Nanobody recognition of an archaeal MoaD family protein

The site considered here poses a problem of mixed chemistry: a binder must cover exposed leucine, isoleucine and valine side chains on β-strands while accommodating nearby arginines and a flexible, glycine-rich tail. The target is a MoaD family protein from a Candidatus Bathyarchaeota archaeon, and the binder is a nanobody. All structures and effects on binding described below are computational predictions, not measurements.

Target sequence: MSVRVRVLLHANFRETVGKREIIEEINSNSTLRDILDKLAQKYGRDFKQIVDPGTGAISLEFLVSINGRIMRDANVKLNNDDVLILSIPVGGG

Starting nanobody sequence: QVQLQESGGGLVQPGGSLRLSCIASGRTSSIAFVGWFRQVPGKERTFVSGIFFSGDDTYYVNSVKGRFTISRDRAKNTVYLQMNSLKPEDTAVYYCAALTTGFTDDYWGQGTQVTVSS

Predicted starting complex, target first:
């Protein structure tokens, strides 16, 4: 079975992919790490830099959110219709 | 250390309009993104619309494109969601959420009820 995840792309991720958002279909029981690895294979190594490969921890340099909640660990399960936000934002005031 | 307060919900008939407001206070200069999410009892919160403060880039779930417009007023530290052509399926509690720089914390309002019923 598969789940569909909407990925909102901003800053360097948007520039690398060339789109504001994409829909990714992934296997059920896939984690945030799994979708980030898929994106790295598809679009480039900028996506591999988000996660520490040994610990699964998300680098403090990146905004990574699932459904409005900030994620610090990539070993979390994804659900159908989840919205993932990926950016390196600068505060806008 | 960001506080959010939603307002503008209510009861409207199908086809009607509402404007939701999300007023931010506290360390508002740290805000990078504000989003609107909605929740029906017994279900998870789902994304509706969001705005990145860098460049005011806006995003929408497909079911609301063309009907909802997100915007902000920098001077008032307020993000708006203009909701037009409302449908019964839009009935939910609407929450605003702020994602801040430093990326350790997300902040949420208490929610405002929107009911679309004839």
């Amino acid at each position: 079975m598969s789940v569909r995840v909407r990925v909102l792309l901003h800053a360097n991720f948007r520039e690398t992919v060339g789109k504001r958002e994409i829909i990714e279909e992934i296997n059920s029981n896939s984690t945030l790490r799994d979708i980030l690895d898929k994106l790295a294979q598809k679009y480039g190594r900028d996506f591999k830099q988000i996660v520490d490969p040994g610990t699964g921890a998300i680098s403090l340099e990146f905004l990574v959110s699932i459904n409005g909640r900030i994620m610090r660990d990539a070993n979390v399960k994804l659900n159908n219709d989840d919205v993932l936000i990926l950016s390196i934002p600068v505060g806008g005031g | 250390q960001v506080q959010l307060q939603e307002s503008g919900g209510g009861l409207v008939q199908p086809g009607g309009s509402l404007r939701l407001s999300c007023i931010a206070s506290g360390r508002t200069s740290s805000i990078a993104f504000v989003g609107w999410f909605r929740q029906v009892p017994g279900k998870e919160r789902t994304f509706v619309s969001g705005i990145f403060f860098s460049g005011d880039d806006t995003y929408y779930v497909n079911s609301v494109k063309g009907r909802f417009t997100i915007s902000r007023d920098r001077a008032k530290n307020t993000v708006y969601l203009q909701m037009n052509s409302l449908k019964p399926e839009d009935t939910a509690v609407y929450y605003c959420a702020a994602l801040t720089t430093g990326f350790t914390d997300d902040y949420w309002g208490q929610g405002t009820q929107v009911t679309v019923s004839s």

Residues are numbered sequentially along each chain, without an antibody numbering scheme. Mutations are always in the nanobody, and each design is made from and compared with the baseline, the best design up to that point.

The first design, p.Ala32Asp/p.Tyr59Trp, is predicted to weaken binding. In CDR1, Ala32 lies against target Pro89, whereas aspartate meets Val90 instead. In CDR2, tryptophan preserves the packing of Tyr59 on target Leu8 and Arg20 but, lacking a hydroxyl, loses the hydrogen bond to the Leu9 backbone. A backbone hydrogen bond appears between nanobody Tyr60 and target Arg6, yet evidently does not compensate. Either mutation could be responsible.

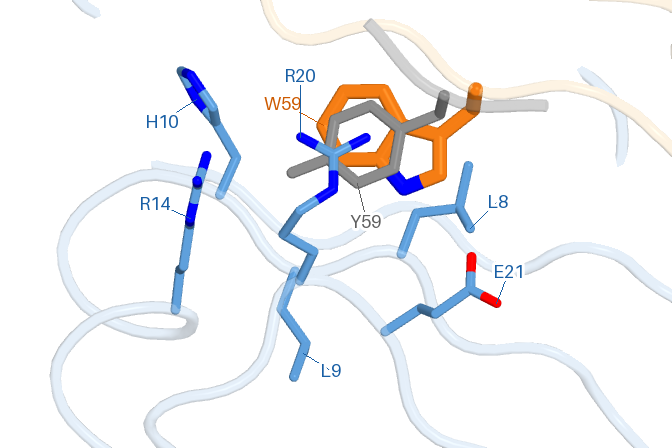
The p.Tyr59Trp mutation near target Leu8, Leu9 and Arg20, with the old side chain in gray, the new one in orange and target residues in blue. The close-ups each come from a single predicted structure, whose polar contacts are dashed; the discussion ignores those that don't recur across predictions.

With p.Ala32Thr/p.Asp57Thr, predicted binding is reduced. Thr32 finds no stable partner in place of Pro89. Asp57, in CDR2, packs and hydrogen-bonds with target His10 and forms a salt bridge with Arg14, while threonine offers only a hydrogen bond to Arg14. Losing the charge is a plausible cost, although the mutations are not separated.

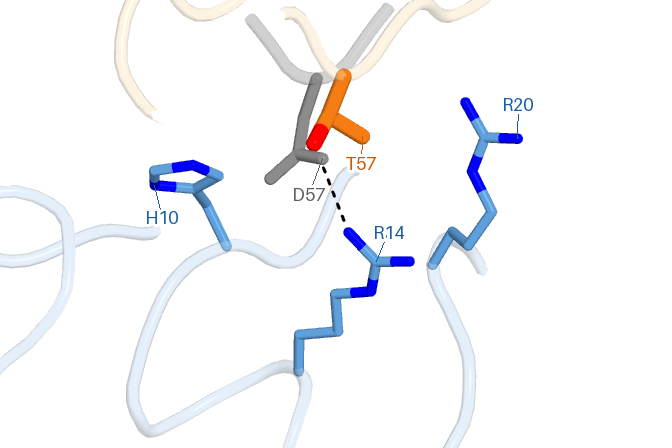
The p.Asp57Thr mutation with target His10, Arg14 and Arg20.

The p.Tyr59Pro mutation is predicted to impair binding severely, and the complex cannot be modelled reliably. Proline has neither the reach to cover target Leu8 and Arg20 nor a donor for the Leu9 backbone, and it may also distort the nanobody strand.

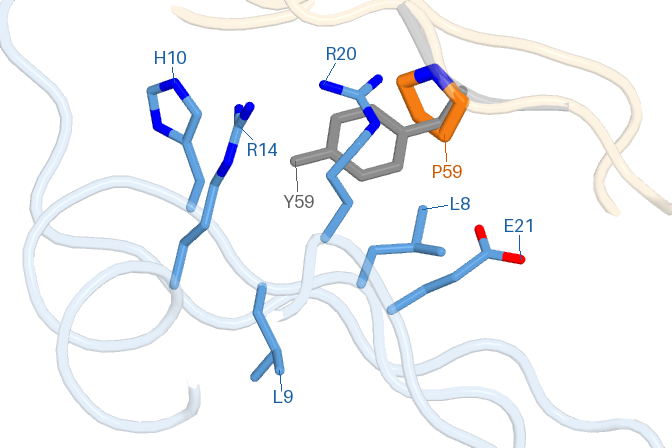
The p.Tyr59Pro variant superposed on the baseline pose, near target Leu8, Leu9 and Arg20.

In CDR3, p.Leu99Val greatly reduces predicted binding, again leaving the binding mode uncertain. Leu99 rests on target Leu63 and Ile70, and the shorter, β-branched valine probably cannot fill the same hydrophobic space.

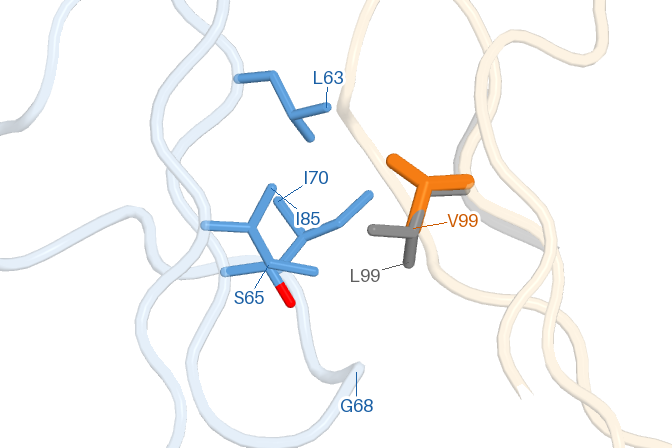
The p.Leu99Val mutation with target Leu63, Ser65 and Ile70.

The design p.Phe52His/p.Phe103Tyr is predicted to weaken binding sharply and yields no dependable orientation. In the baseline, Phe52 of CDR2 covers target His10 and Ile85, while Phe103 of CDR3 contacts Phe62, Leu63 and Pro89 and hydrogen-bonds to Arg72 through its backbone. Both mutations bring polar atoms to largely apolar surfaces, so either may be costly.

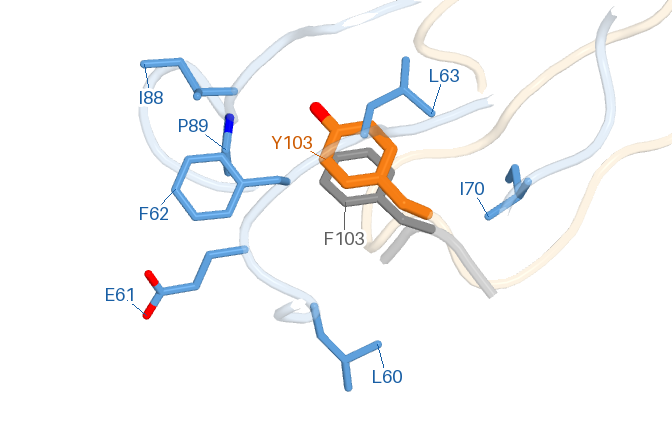
The p.Phe103Tyr mutation with target Phe62, Leu63 and Pro89.

Predicted binding is reduced by p.Phe33Val in CDR1. Phenylalanine packs against target Ile85, but valine loses this contact and only grazes Leu63. New contacts of nanobody Ser54 with target Val90, and of Phe103 with target Ile88, apparently fail to replace it.

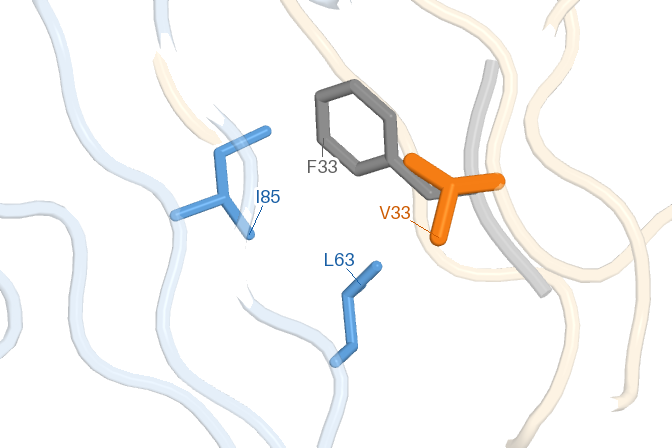
The p.Phe33Val mutation with target Leu63 and Ile85.

At the same position, p.Phe33Leu is predicted to impair binding. Leucine still reaches target Ile85, and nanobody Phe53 gains contact with target Gly92, so the contacts alone do not explain the loss. Taken with valine, the result suggests that a broad aromatic face fits better than an aliphatic group.

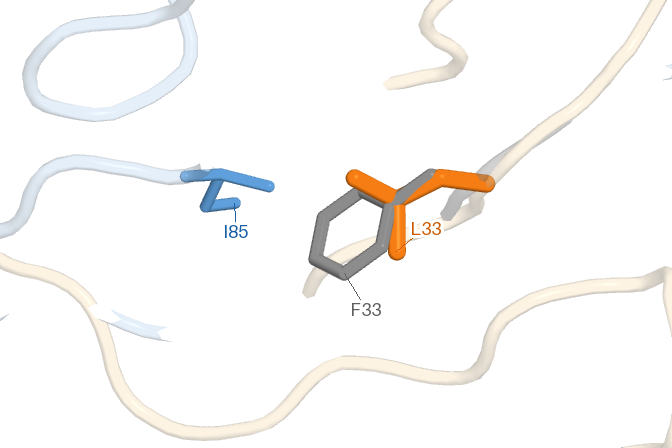
The p.Phe33Leu mutation with target Ile85.

The CDR3 mutation p.Asp105Gly is predicted to strengthen binding. Both residues make only marginal contact with target Ile70, and the gains lie elsewhere. Nanobody Thr104 now packs on Ile70, while the target's tail is engaged at Gly92 by a backbone-to-backbone hydrogen bond from nanobody Ile31 and by packing from Phe53. Glycine may allow the loop to settle differently. This design becomes the baseline.

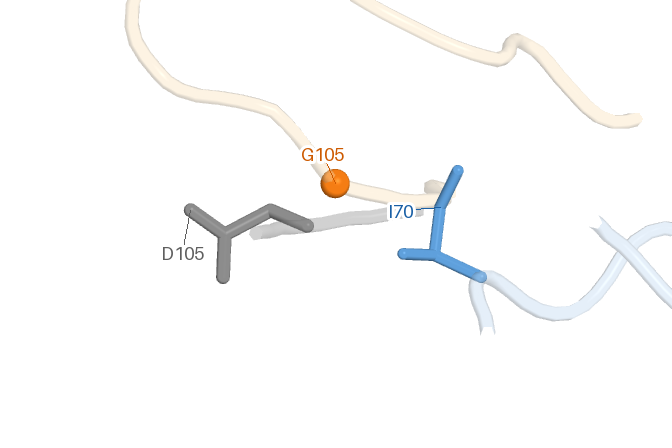
The p.Asp105Gly mutation with target Ile70.

For p.Asp57Glu/p.Thr104Val, predicted binding is essentially unchanged. Glutamate keeps the salt bridges that Asp57 now makes with target Arg14 and Arg20, but gives up His10 and leans on Arg14. Valine retains the Ile70 contact and the backbone hydrogen bond to target Arg72, while exchanging packing on Arg72 for Pro89. The mutations may be neutral or may offset each other, and neither is carried forward.

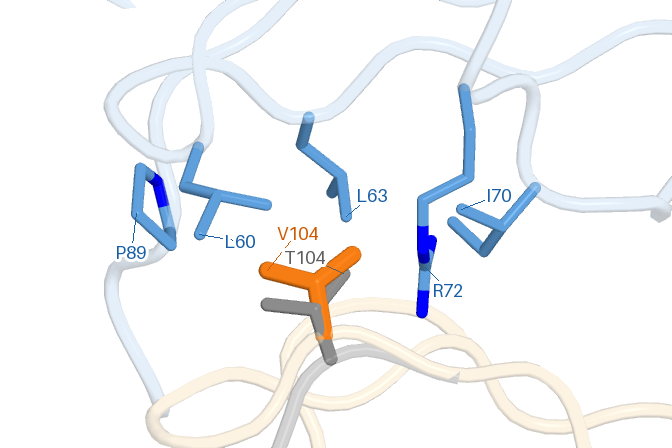
The p.Thr104Val mutation with target Ile70, Arg72 and Pro89.

In CDR1, p.Ser29Tyr leaves predicted binding about the same. Serine merely brushes target Gly91, Gly92 and Gly93, and tyrosine does no more at Gly91 and Gly93. The tail probably offers little surface on which to bury a ring.

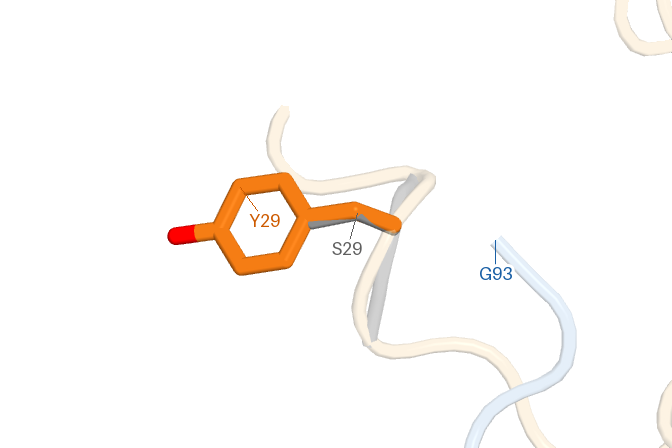
The p.Ser29Tyr mutation with target Gly93.

The p.Thr101Ser mutation in CDR3 has no appreciable effect on predicted binding. Serine lies against target Pro89 and Val90 as threonine does, which suggests that the methyl group is dispensable. The baseline keeps Thr101.

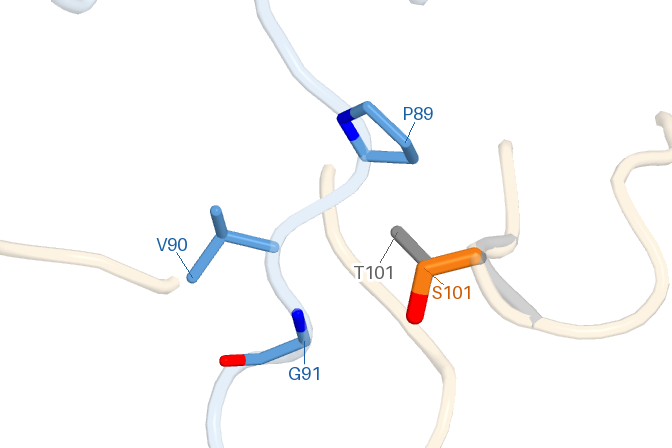
The p.Thr101Ser mutation with target Pro89, Val90 and Gly91.

With p.Phe52His/p.Thr101Tyr, predicted binding is strongly reduced. His52 stays on target His10 but leaves Ile85, and Tyr101 keeps Pro89 but leaves Val90. Nanobody Ile31 and Phe53 also release target Gly92. Lost hydrophobic cover and crowding near the tail are both possible causes.

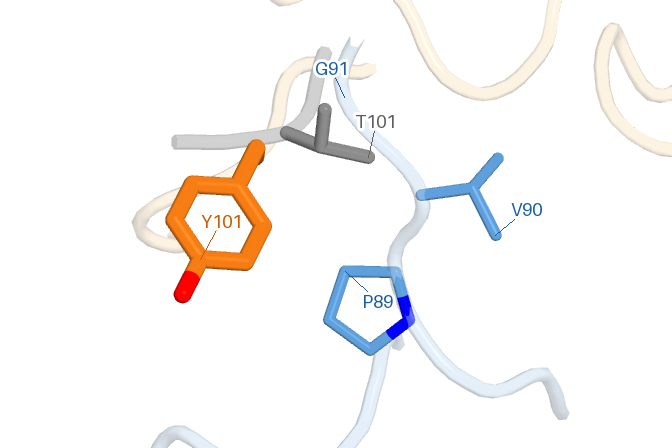
The p.Thr101Tyr mutation with target Pro89, Val90 and Gly91.

The pair p.Phe33Lys/p.Thr100Phe is predicted to impair binding drastically, and no credible arrangement of the complex emerges. Lysine replaces the ring on target Ile85 with a charge that would be costly to bury. Phenylalanine adds bulk in CDR3, where Thr100 scarcely reaches target Leu63. The earlier results at position 33 cast suspicion on lysine without excluding a role for Phe100.

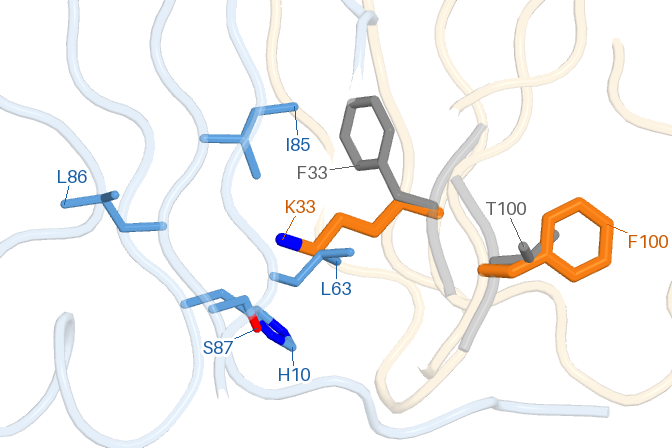
The p.Phe33Lys/p.Thr100Phe variant superposed on the baseline pose, near target His10, Leu63 and Ile85.

On its own, p.Phe52Val is predicted to weaken binding greatly, with no well-defined docking geometry. Valine is apolar but presumably too small to span target His10 and Ile85. Together with the histidine designs, this suggests that the position needs both size and hydrophobicity.

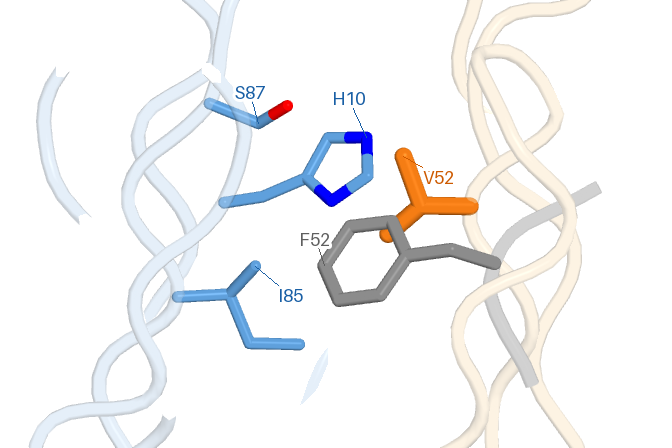
The p.Phe52Val mutation with target His10, Ile85 and Ser87.

Predicted binding is improved by p.Thr104Val/p.Gly105Asp. Val104 again packs on target Ile70 and Pro89, where threonine met Ile70 and Arg72, and keeps the backbone hydrogen bond to Arg72. The restored Asp105 forms a salt bridge with Arg72, which neither glycine nor the starting aspartate made. Valine may seat the loop so that the neighbouring carboxylate can reach the arginine, which would fit the lack of gain when it accompanied Gly105 and Glu57. This design becomes the baseline.

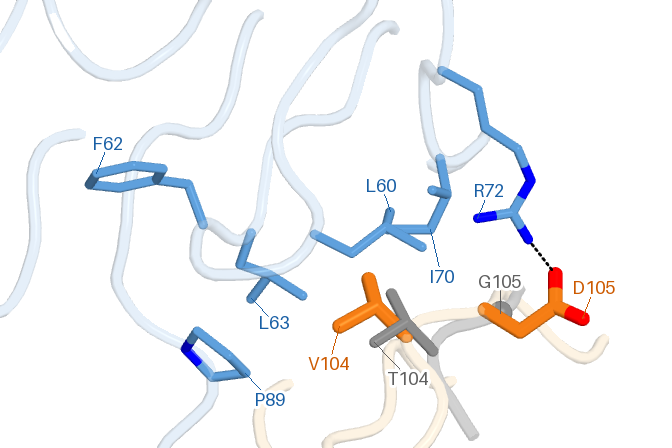
The p.Thr104Val/p.Gly105Asp mutations with target Ile70, Arg72 and Pro89.

The p.Leu99Phe mutation is predicted to impair binding substantially. The ring retains target Leu63 and Ile70 but loses the contact that leucine now has with Ser65. Although nanobody Phe52 gains target Ser87, Val104 leaves Pro89, Asp106 stops packing on Arg69, and Ser54 loses its backbone hydrogen bond to His10. The larger side chain probably displaces the surrounding interface.

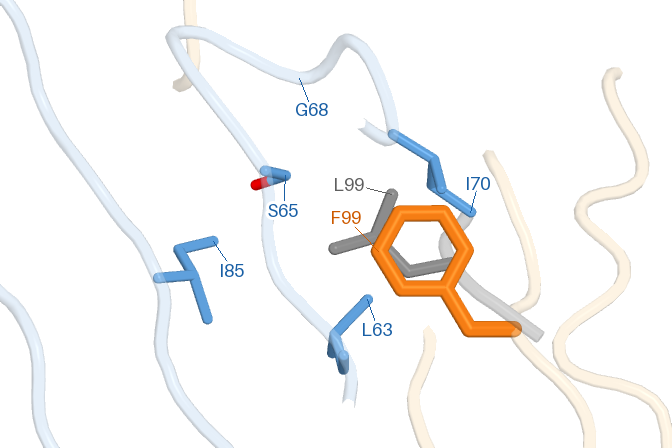
The p.Leu99Phe mutation with target Leu63, Ser65 and Ile70.

For p.Tyr59Trp/p.Leu99Tyr, predicted binding is far weaker. Tyr99 keeps the partners of leucine and adds hydrogen bonds to target Ser65 and the Gly68 backbone. Trp59 shifts its packing from target Arg20 to His10, retaining Leu8 and the hydrogen bond to the Arg20 backbone but losing that to Leu9. Nanobody Ile31 and Ser54 also lose their hydrogen bonds to target Gly92 and His10. The mutations cannot be judged separately, but new local bonds may be worth little if the wider fit suffers.

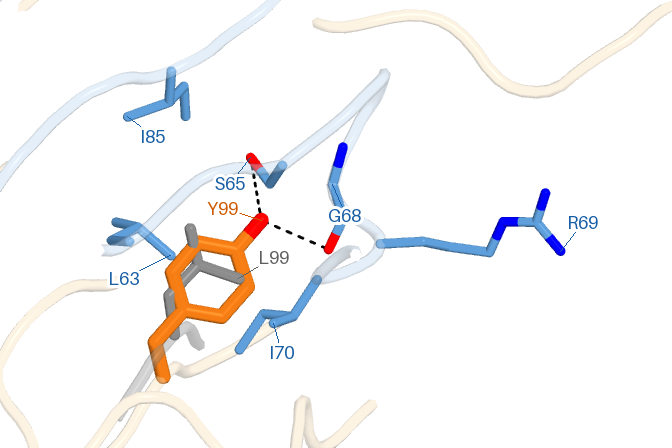
The p.Leu99Tyr mutation with target Leu63, Ser65, Gly68 and Ile70.

The combination p.Ser29Leu/p.Tyr59Trp is predicted to weaken binding. Leucine, like serine, only skims the target's terminal glycines. Tryptophan packs on target Leu8 and Arg20 without hydrogen-bonding to the Leu9 or Arg20 backbone, and nanobody Ser54 and Asp57 lose their hold on target His10. Since position 29 tolerated tyrosine, Trp59 is the likelier cause.

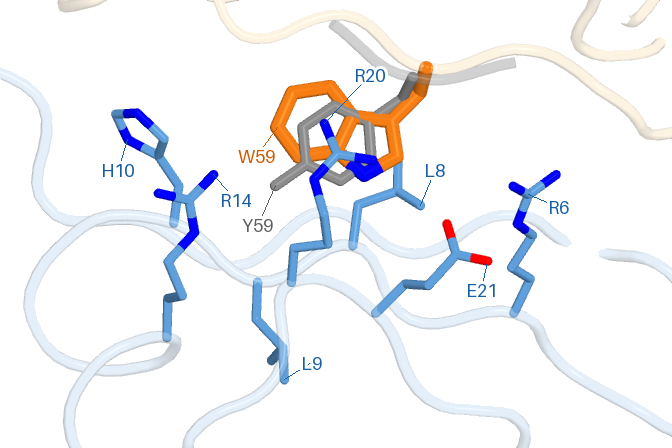
The p.Tyr59Trp mutation with target Leu8, Leu9, His10 and Arg20.

The best design overall is the one produced by p.Thr104Val/p.Gly105Asp. Because Asp105 is restored, it differs from the starting nanobody only by p.Thr104Val, yet its predicted binding is greatly improved and its interface is modelled with confidence.

Final nanobody sequence: QVQLQESGGGLVQPGGSLRLSCIASGRTSSIAFVGWFRQVPGKERTFVSGIFFSGDDTYYVNSVKGRFTISRDRAKNTVYLQMNSLKPEDTAVYYCAALTTGFVDDYWGQGTQVTVSS

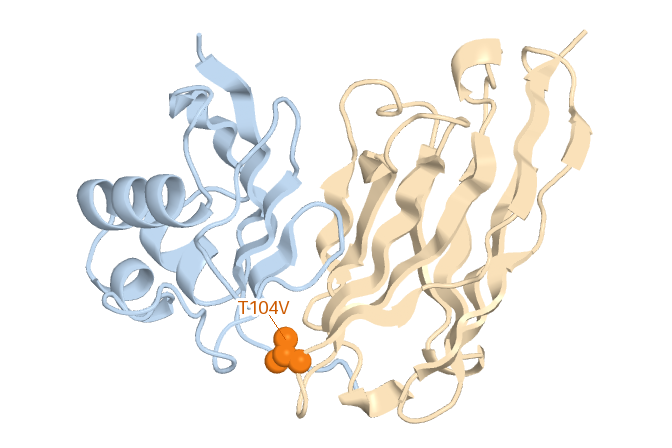
The final complex, with the target in pale blue, the nanobody in pale orange and the altered side chain, Val104, as orange spheres.

Against this target, the predictions favor closely fitted hydrophobic side chains bordered by acidic ones. Phenylalanines at nanobody positions 33 and 52 cover target Ile85, leucine at 99 fits against Leu63 and Ile70, and valine at 104 spans Ile70 and Pro89. Tyrosine at 59 combines packing on target Leu8 with hydrogen bonding to the backbone. At the margins, a carboxylate at 57 pairs with target Arg14 and Arg20, and another at 105 with Arg72. Framework Phe37, Phe47 and Trp108 and CDR3 Asp106 also contact the target, though their importance is untested. A small residue suffices at 101, and added bulk at 29 shows no benefit. The predictions argue against smaller or polar replacements at 33 and 52, against either shortening or enlarging Leu99, and against proline, and probably tryptophan, at 59.